# Mutations in a minibinder against a MerR family transcriptional regulator

The target was a MerR family transcriptional regulator from Pseudomonadota, and the sequence used may represent one domain of the protein.

Target sequence: MYIGELAKRSGASARAIRLYESLGLLGQVQRQGSYRVYRDESVALVQMIRQALALGLRLAELAPVLNGDGEPDWDRLAALLAQKRASLRQEIARLERLDQELICIEAEIRACTDLQQRSPACEPVRSRHQQKDASVLETP

Starting design, a 75-residue minibinder: SFSGLSKKEREALEFFLKHASSVDAQATIRERFEEYVRRRRERGGDDDDDDDFDDLLRALLSAGLDPDDVLAFLQ

The predicted pose of the binder on its target:
């Protein structure tokens, strides 16, 4: 198929496809006259590259995994995906801790706002870390 | 002399030149980039079979540019 049909079927731009070809990711690409002719297998390969990029993998990381024959080094790909999963789990844990800190801040603000509506002298004087002594986290 | 680069095109070119592996690579990148931009403007959009585009890609990748930076420029 020509590049226009490959772009249509894979959802990648033609310029992106030519970059992937230049990196050797699409295997050997034949020419018919001045036009590139792509194999039907190239649709799935371009779709796989696009999916990897959408998951936050970098094209520089994929290039050495997708050798010049269009055949992935499956062991390297599996390792790359495992590393990405490990990084995502760490970020999820970080975001969960951040969310918990915001919950604590909101509770402090609500308490101070309620006191200000009933008493004009309200100021928060405690730190968020004083809640570690609040006993809920210390009960087994 | 090509003076019609947009701000974004000029910034992209400066980025590519900064990260190029050699002075010879910089000269080649500048020539190919300016020709590519000129041709794209004359054609009014994407010309996916233009050999000037392939020559630009080859120059960028041979100069050691990160493929993700090249991809970002194309988008």
């Amino acid at each position: 198929m020509y590049i226009g049909e490959l772009a249509k079927r894979s959802g990648a731009s033609a310029r992106a496809i030519r970059l992937y070809e230049s990196l050797g990711l699409l295997g050997q690409v034949q020419r018919q006259g001045s036009y590139r002719v792509y194999r039907d297998e190239s649709v799935a390969l371009v779709q796989m590259i696009r999916q990897a990029l959408a998951l936050g993998l970098r094209l520089a990381e994929l290039a050495p995994v997708l050798n010049g024959d269009g055949e992935p080094d499956w062991d390297r790909l599996a390792a790359l995906l495992a590393q990405k999963r490990a990084s995502l789990r760490q970020e999820i844990a970080r975001l969960e801790r951040l969310d918990q800190e915001l919950i604590c801040i909101e509770a402090e603000i609500r308490a101070c706002t309620d006191l200000q509506q009933r008493s004009p002298a309200c100021e928060p004087v405690r730190s968020r870390h004083q809640q570690k002594d609040a006993s809920v986290l210390e009960t087994p | 002399s090509f003076s019609g680069l947009s701000k974004k095109e000029r910034e992209a070119l400066e980025f590519f030149l900064k990260h190029a592996s050699s002075v010879d690579a910089q000269a080649t990148i500048r020539e190919r980039f300016e020709e590519y931009v000129r041709r794209r403007r004359e054609r009014g959009g994407d010309d996916d079979d233009d050999d000037d585009f392939d020559d630009l890609l080859r120059a960028l990748l041979s100069a050691g540019l990160d493929p993700d930076d090249v991809l970002a420029f194309l988008q």

The site was mostly helical. It included the target's nonpolar I3, A14, A16, L19, L23, L53 and L59, along with S13, Y20 and S22. Positive charge came from R15 and R18 in a helix, R36 in a strand and R58 in a loop.

All structures and effects on binding described here came from a prediction model, not from laboratory tests. Each round mutated the best design so far, called the working design, and was compared with it.

## 1. D68N

D68N, in the binder's fourth helix, was predicted to strengthen binding. The aspartate had packed against target R58 and L59, formed a salt bridge with R58 and hydrogen-bonded to the backbone of L59 and A60. Asparagine, similar in size but neutral, kept the packing and the bond to L59 while giving up the others. The contacts did not explain the gain. D68N entered the working design.

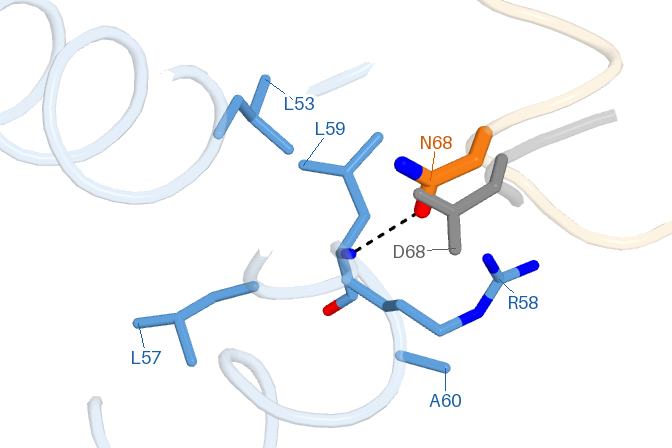
D68N near target R58, L59 and A60, with the old side chain in gray, the new one in orange and target residues in blue. Dashes in these pictures mark polar contacts in a single prediction; the discussion ignores those that don't recur across predictions.

## 2. S3E

S3E, in a loop near the binder's N-terminus, left predicted binding about the same. Neither serine nor glutamate made lasting contact with the target, so the added negative charge apparently had no partner there. The mutation was not kept.

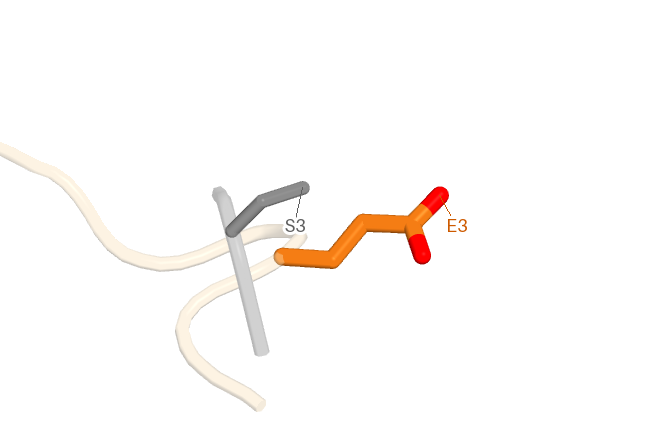
S3E, with no target residue near enough to be drawn.

## 3. D48G

With D48G, in the acidic loop before the binder's third helix, the prediction was essentially unchanged. The aspartate had rested against target I3 and made a backbone hydrogen bond to R18. Glycine lost the packing but preserved the bond, suggesting that this side chain contributed little. The working design retained D48.

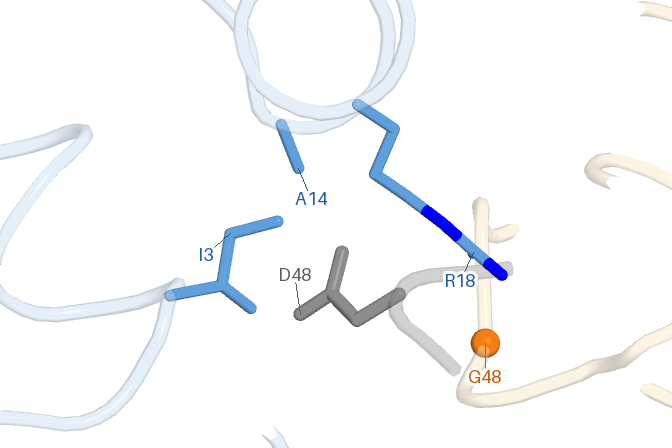
D48G beside target I3, A14 and R18.

## 4. P67W

P67W, in the fourth helix, came out far behind in the prediction. The proline had lain against target L23 and L59, whereas the tryptophan variant could not be placed reliably on the target. A compact ring may suit the space by these leucines better than a bulky indole, and proline may also help set the start of the helix. P67 stayed.

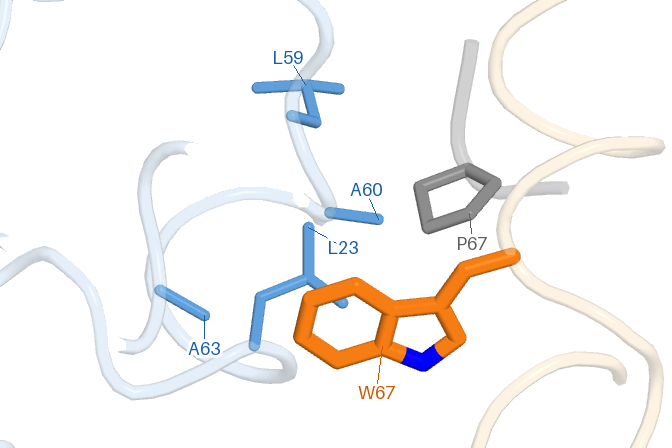
P67W near target L23, L59, A60 and A63, with the variant overlaid on the earlier design's pose.

## 5. Y36Q

Y36Q, in the binder's second helix, was predicted to weaken binding greatly. The tyrosine had hydrogen-bonded to target R15, but glutamine found no stable partner and the binder shifted. Binder D48 and D50 lost their backbone hydrogen bonds to target R18, binder R40 moved away from the like-charged R15, and binder L71 gained contact with target Y20. The aromatic ring may have helped hold the binder in its pose, apart from any hydrogen bond. The mutation was discarded.

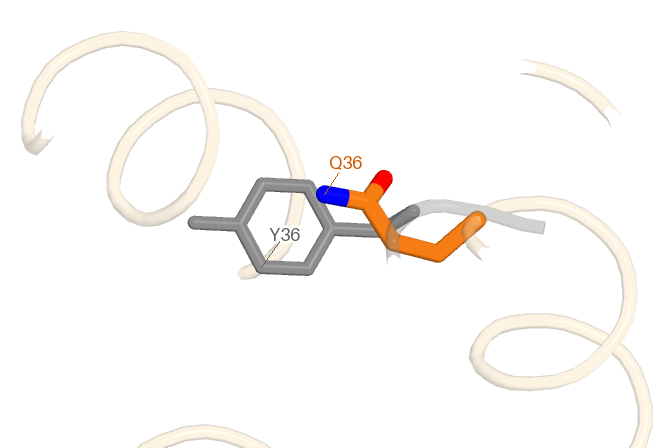
Y36Q, with the old binder overlaid on the new pose and no target residue close enough to show.

## 6. D50L and L74T

Predicted binding was stronger with D50L in the third helix and L74T in the fourth. D50 had offered only a backbone hydrogen bond to target R18. Leucine kept it and added packing against I3, A14 and R18, a plausible fit because arginine has a nonpolar stem beneath its charged tip. At binder position 74, threonine retained leucine's backbone hydrogen bond to target R15, added one to S13 and packed against R15 and A16.

Elsewhere, binder L71 reached target Y20, while the hydrogen bonds from binder Y36 to R15 and binder D48 to R18 disappeared, so neither seemed essential. The gain could not be assigned to either mutation alone, and both were carried forward.

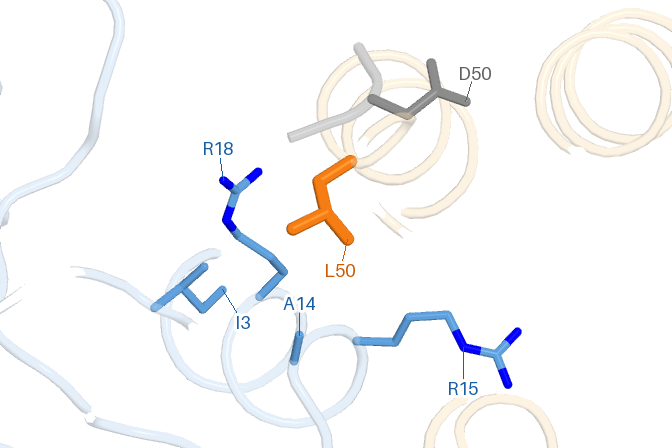
D50L among target I3, A14, R15 and R18.

## 7. N68D

N68D, which restored the starting residue, made no appreciable difference to predicted binding. Aspartate recovered the salt bridge with target R58, the packing on L59 and the hydrogen bond to the A60 backbone, while binder L71 lost contact with target A16. The earlier advantage of asparagine was therefore not evident in this background, and charge at this position appeared optional. N68 remained in the working design.

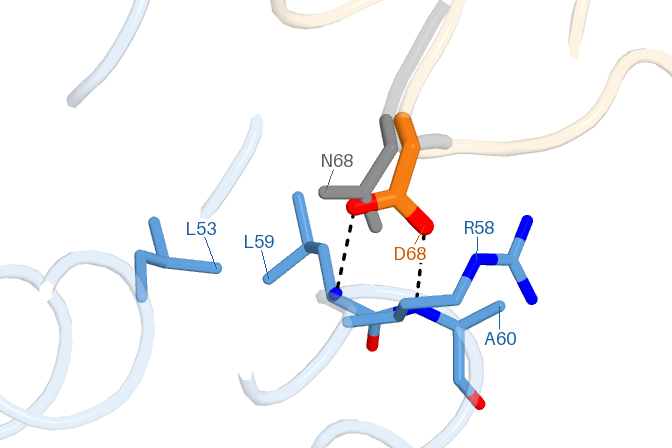
N68D next to target L53, R58, L59 and A60.

## 8. N68W

N68W made the design far less likely to bind, by the model. Asparagine had packed on target R58 and hydrogen-bonded to the L59 backbone, but tryptophan merely grazed A52. Other binder residues also lost packing: L50 with target I3, L61 with L19, and L71 with A16. The large ring probably could not occupy the place of a small polar group without unseating the binder. It was not adopted.

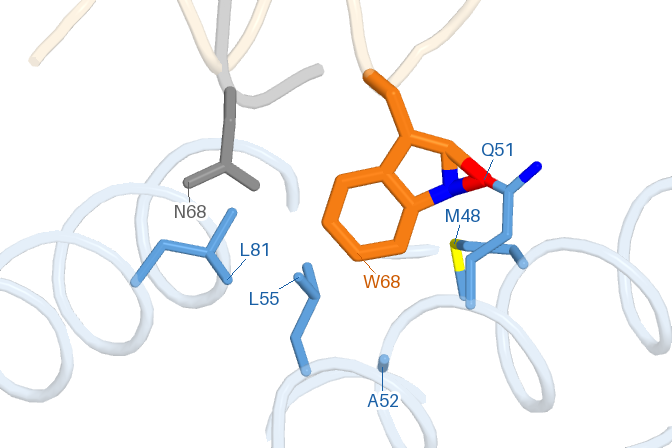
N68W near target M48, Q51, A52 and L55, with the old binder superimposed on the new pose.

## 9. L50Y and D54W

Together, L50Y and D54W in the third helix were predicted to diminish binding sharply. Tyrosine packed on target R18 and R36 and hydrogen-bonded to E21, but lacked leucine's contacts with I3 and A14 and its backbone bond to R18. Tryptophan lay against target E21, S22 and R36, replacing an aspartate that had formed salt bridges with R18 and R36. The new aromatic contacts seemingly did not make up for the lost charge pairing and nonpolar fit, though the separate effects were unresolved. Neither mutation was kept.

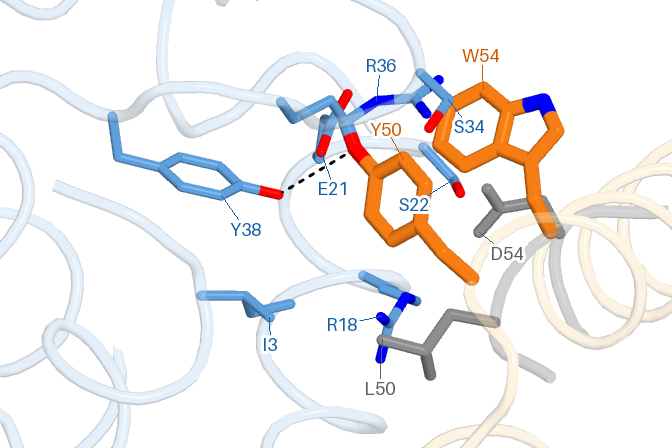
L50Y and D54W with target I3, R18, E21, S22 and R36.

## 10. L50Q and V70T

The combination of L50Q in the third helix and V70T in the fourth fell far behind in the prediction. The model found no dependable binding arrangement. L50 had covered target I3, A14 and R18, and V70 had packed against L19. Each mutation put a polar group at a largely nonpolar contact, where shedding water is costly, so either or both could have been responsible. The working design was unchanged.

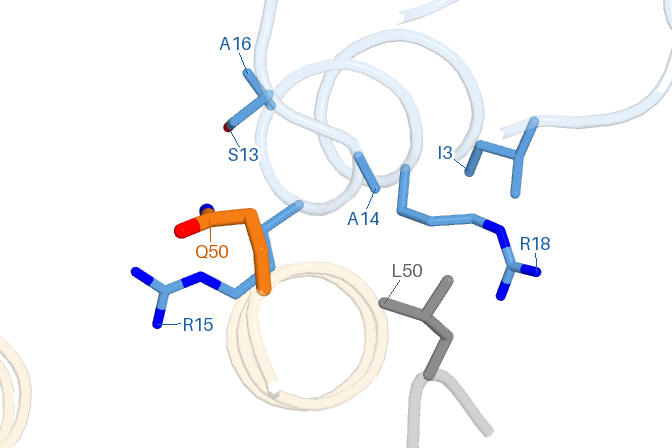
L50Q near target I3, A14, R15 and R18, with the variant placed on the earlier design's pose.

## 11. L71T

Predicted binding was much weaker with L71T, in the fourth helix. Leucine had packed against target A16, L19, Y20 and L59, whereas threonine only brushed L19, L53 and L59. Binder T74 also lost its backbone hydrogen bond to target R15. Threonine was probably too short and too polar to fill this hydrophobic patch, and L71 was retained.

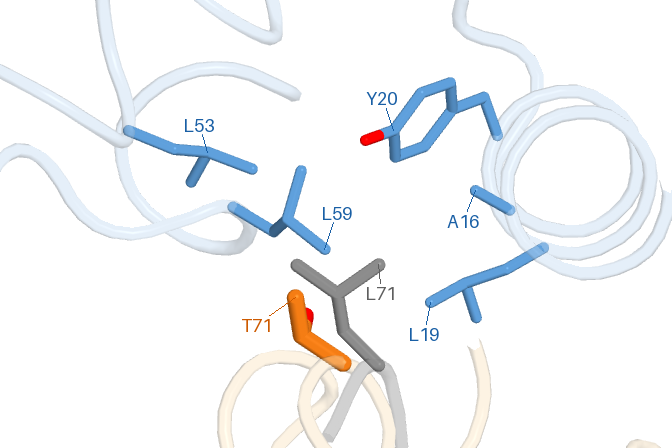
L71T facing target A16, L19, Y20, L53 and L59.

## 12. Q75W

Q75W, at the binder's C-terminus, was predicted to weaken binding. Glutamine had made only glancing contact with target R15, and the tryptophan variant formed a backbone hydrogen bond to it. Binder N68 gained packing on target L59, but binder V70 lost L19 and binder L71 lost Y20 and L59. The bulky terminal residue may have drawn the fourth helix away from more useful hydrophobic contacts. The mutation was dropped.

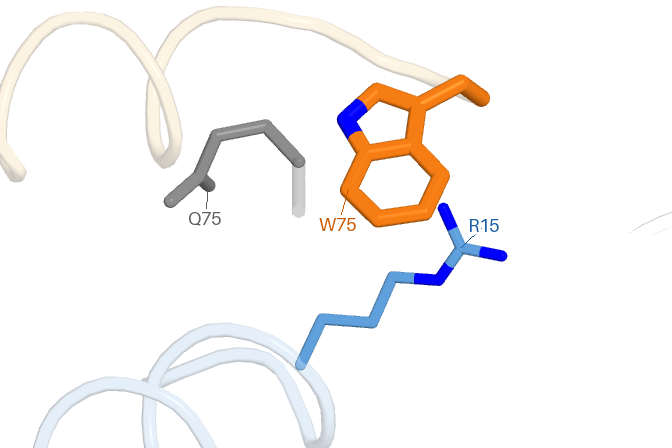
Q75W beside target R15, with the old binder overlaid on the new pose.

## 13. N68E and L71W

With N68E and L71W, both in the fourth helix, the design was much less likely to bind, according to the model. Glutamate preserved asparagine's contacts and added packing on target L59. Tryptophan packed against L19, Y20, L53 and L59 and hydrogen-bonded to Y20, but lost leucine's contact with A16. Binder T74 lost its backbone bond to target R15. These contacts did not readily account for so large a decline. The longer side chains may have fitted poorly, but neither was tested alone, and both were set aside.

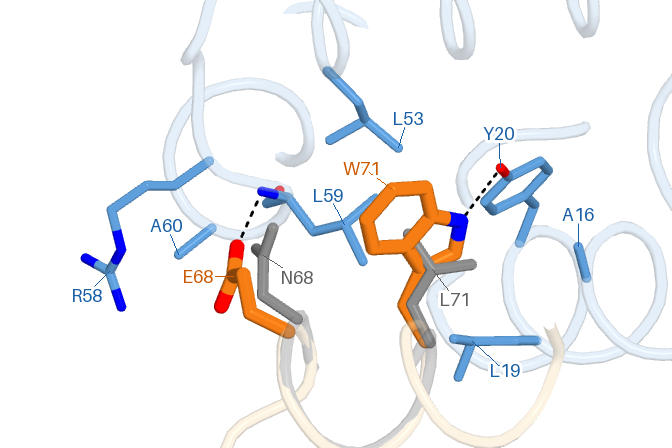
L71W and N68E with target A16, L19, Y20, L53, R58 and L59.

## 14. Y36R and D66S

Y36R in the second helix and D66S in the loop before the fourth were together predicted to diminish binding severely. No reliable complex emerged. Binder Y36 had by now been only in marginal contact with target R15, and an arginine there could have repelled R15 or removed structural support provided by the ring. Serine could not replace the salt bridge between binder D66 and target R58. The contributions could not be separated, and neither mutation was carried forward.

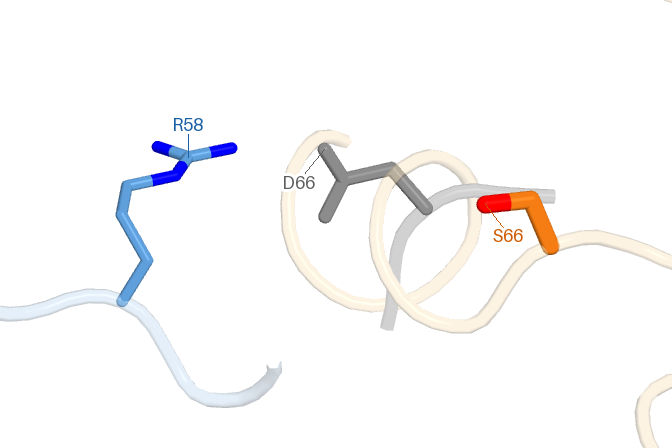
D66S near target R58, with the variant superimposed on the earlier design's pose.

## 15. L50M

L50M, in the third helix, came out about level in the prediction. Methionine reproduced leucine's packing on target I3, A14 and R18. The backbone hydrogen bonds from this position to R18 and from binder T74 to target R15 both disappeared without evident cost, suggesting that nonpolar coverage mattered more than these bonds. L50 stayed in the working design.

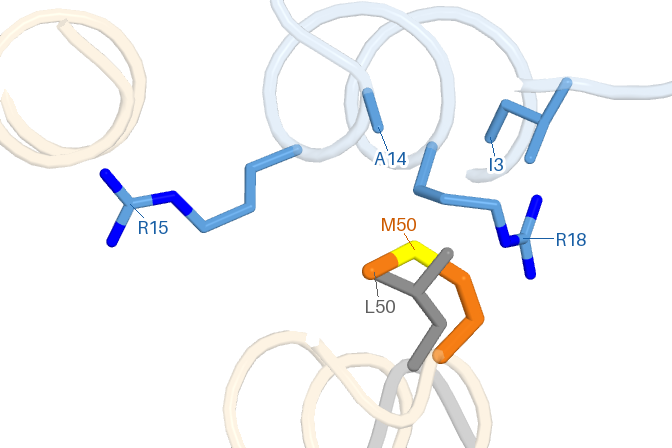
L50M against target I3, A14, R15 and R18.

## 16. L57E and D66S

L57E in the third helix, paired with D66S in the following loop, gave far weaker predicted binding. L57 had packed on target R18 and L19. Glutamate kept only L19 and added a hydrogen bond to S22, while S66 lost the salt bridge with target R58 and found no replacement.

Binder L61 lost contact with target L19 and L23, and binder T74 lost its backbone bond to R15. A new salt bridge from binder D51 to target R18 and packing of binder L71 on target L53 did not compensate. A charge against L19, the missing bridge to R58, or both may have caused the decline. The pair was rejected.

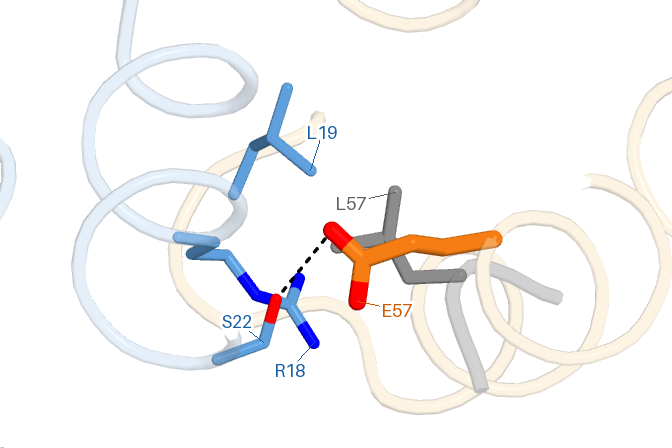
L57E near target R18, L19 and S22.

## 17. L71F

L71F, in the fourth helix, was predicted to weaken binding drastically. Leucine had nestled among target A16, L19, Y20 and L59, but the phenylalanine variant had no well-defined position on the target. Because phenylalanine is also hydrophobic, its larger, rigid ring was the likely problem. Together with the threonine and tryptophan variants, this suggested a patch sensitive to size and shape. L71 was kept.

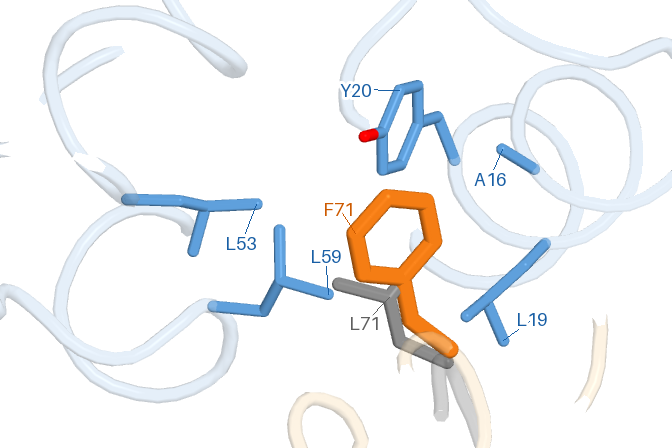
L71F near target A16, L19, Y20, L53 and L59, with the variant overlaid on the earlier design's pose.

## The final design and what the target favors

The best design overall was the one from round 6, carrying D50L, D68N and L74T. It was predicted to bind more strongly than the starting design, and its interface was modelled with confidence.

Final design: SFSGLSKKEREALEFFLKHASSVDAQATIRERFEEYVRRRRERGGDDDDLDDFDDLLRALLSAGLDPNDVLAFTQ

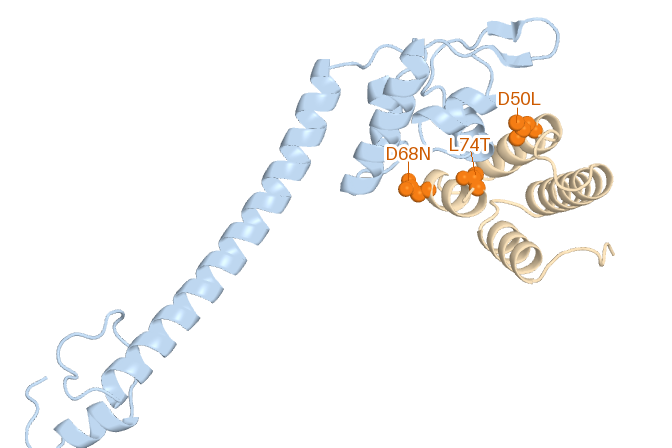
The whole final complex, with the target in pale blue, the binder in pale orange and side chains that differ from the start as orange spheres.

The predictions favored a nonpolar face on the binder's third and fourth helices. Binder L57, L61, V70 and L71 surrounded target L19, P67 met target L23 and L59, and F53 lay against target R15 and R18. Position 71 did best with leucine, and position 50 accepted leucine or methionine against target I3, A14 and R18.

Around this face, the favored design paired acids with arginines: binder D51 with target R36, D54 with R18 and R36, and D66 with R58. Binder position 68 suited a small polar residue, asparagine or aspartate, that could hydrogen-bond to the target L59 backbone, and T74 sat against target R15 and A16. The evidence for D54, L57, D66, V70 and T74 came only from paired mutations, and D51, F53 and L61 were never varied.

The predictions argued against tryptophan at binder positions 67, 68 and 75, aromatic rings at 71, polar groups in the hydrophobic face and replacement of Y36, despite its slight final contact. Overall, they favored modestly sized side chains that preserved the fit of both helices.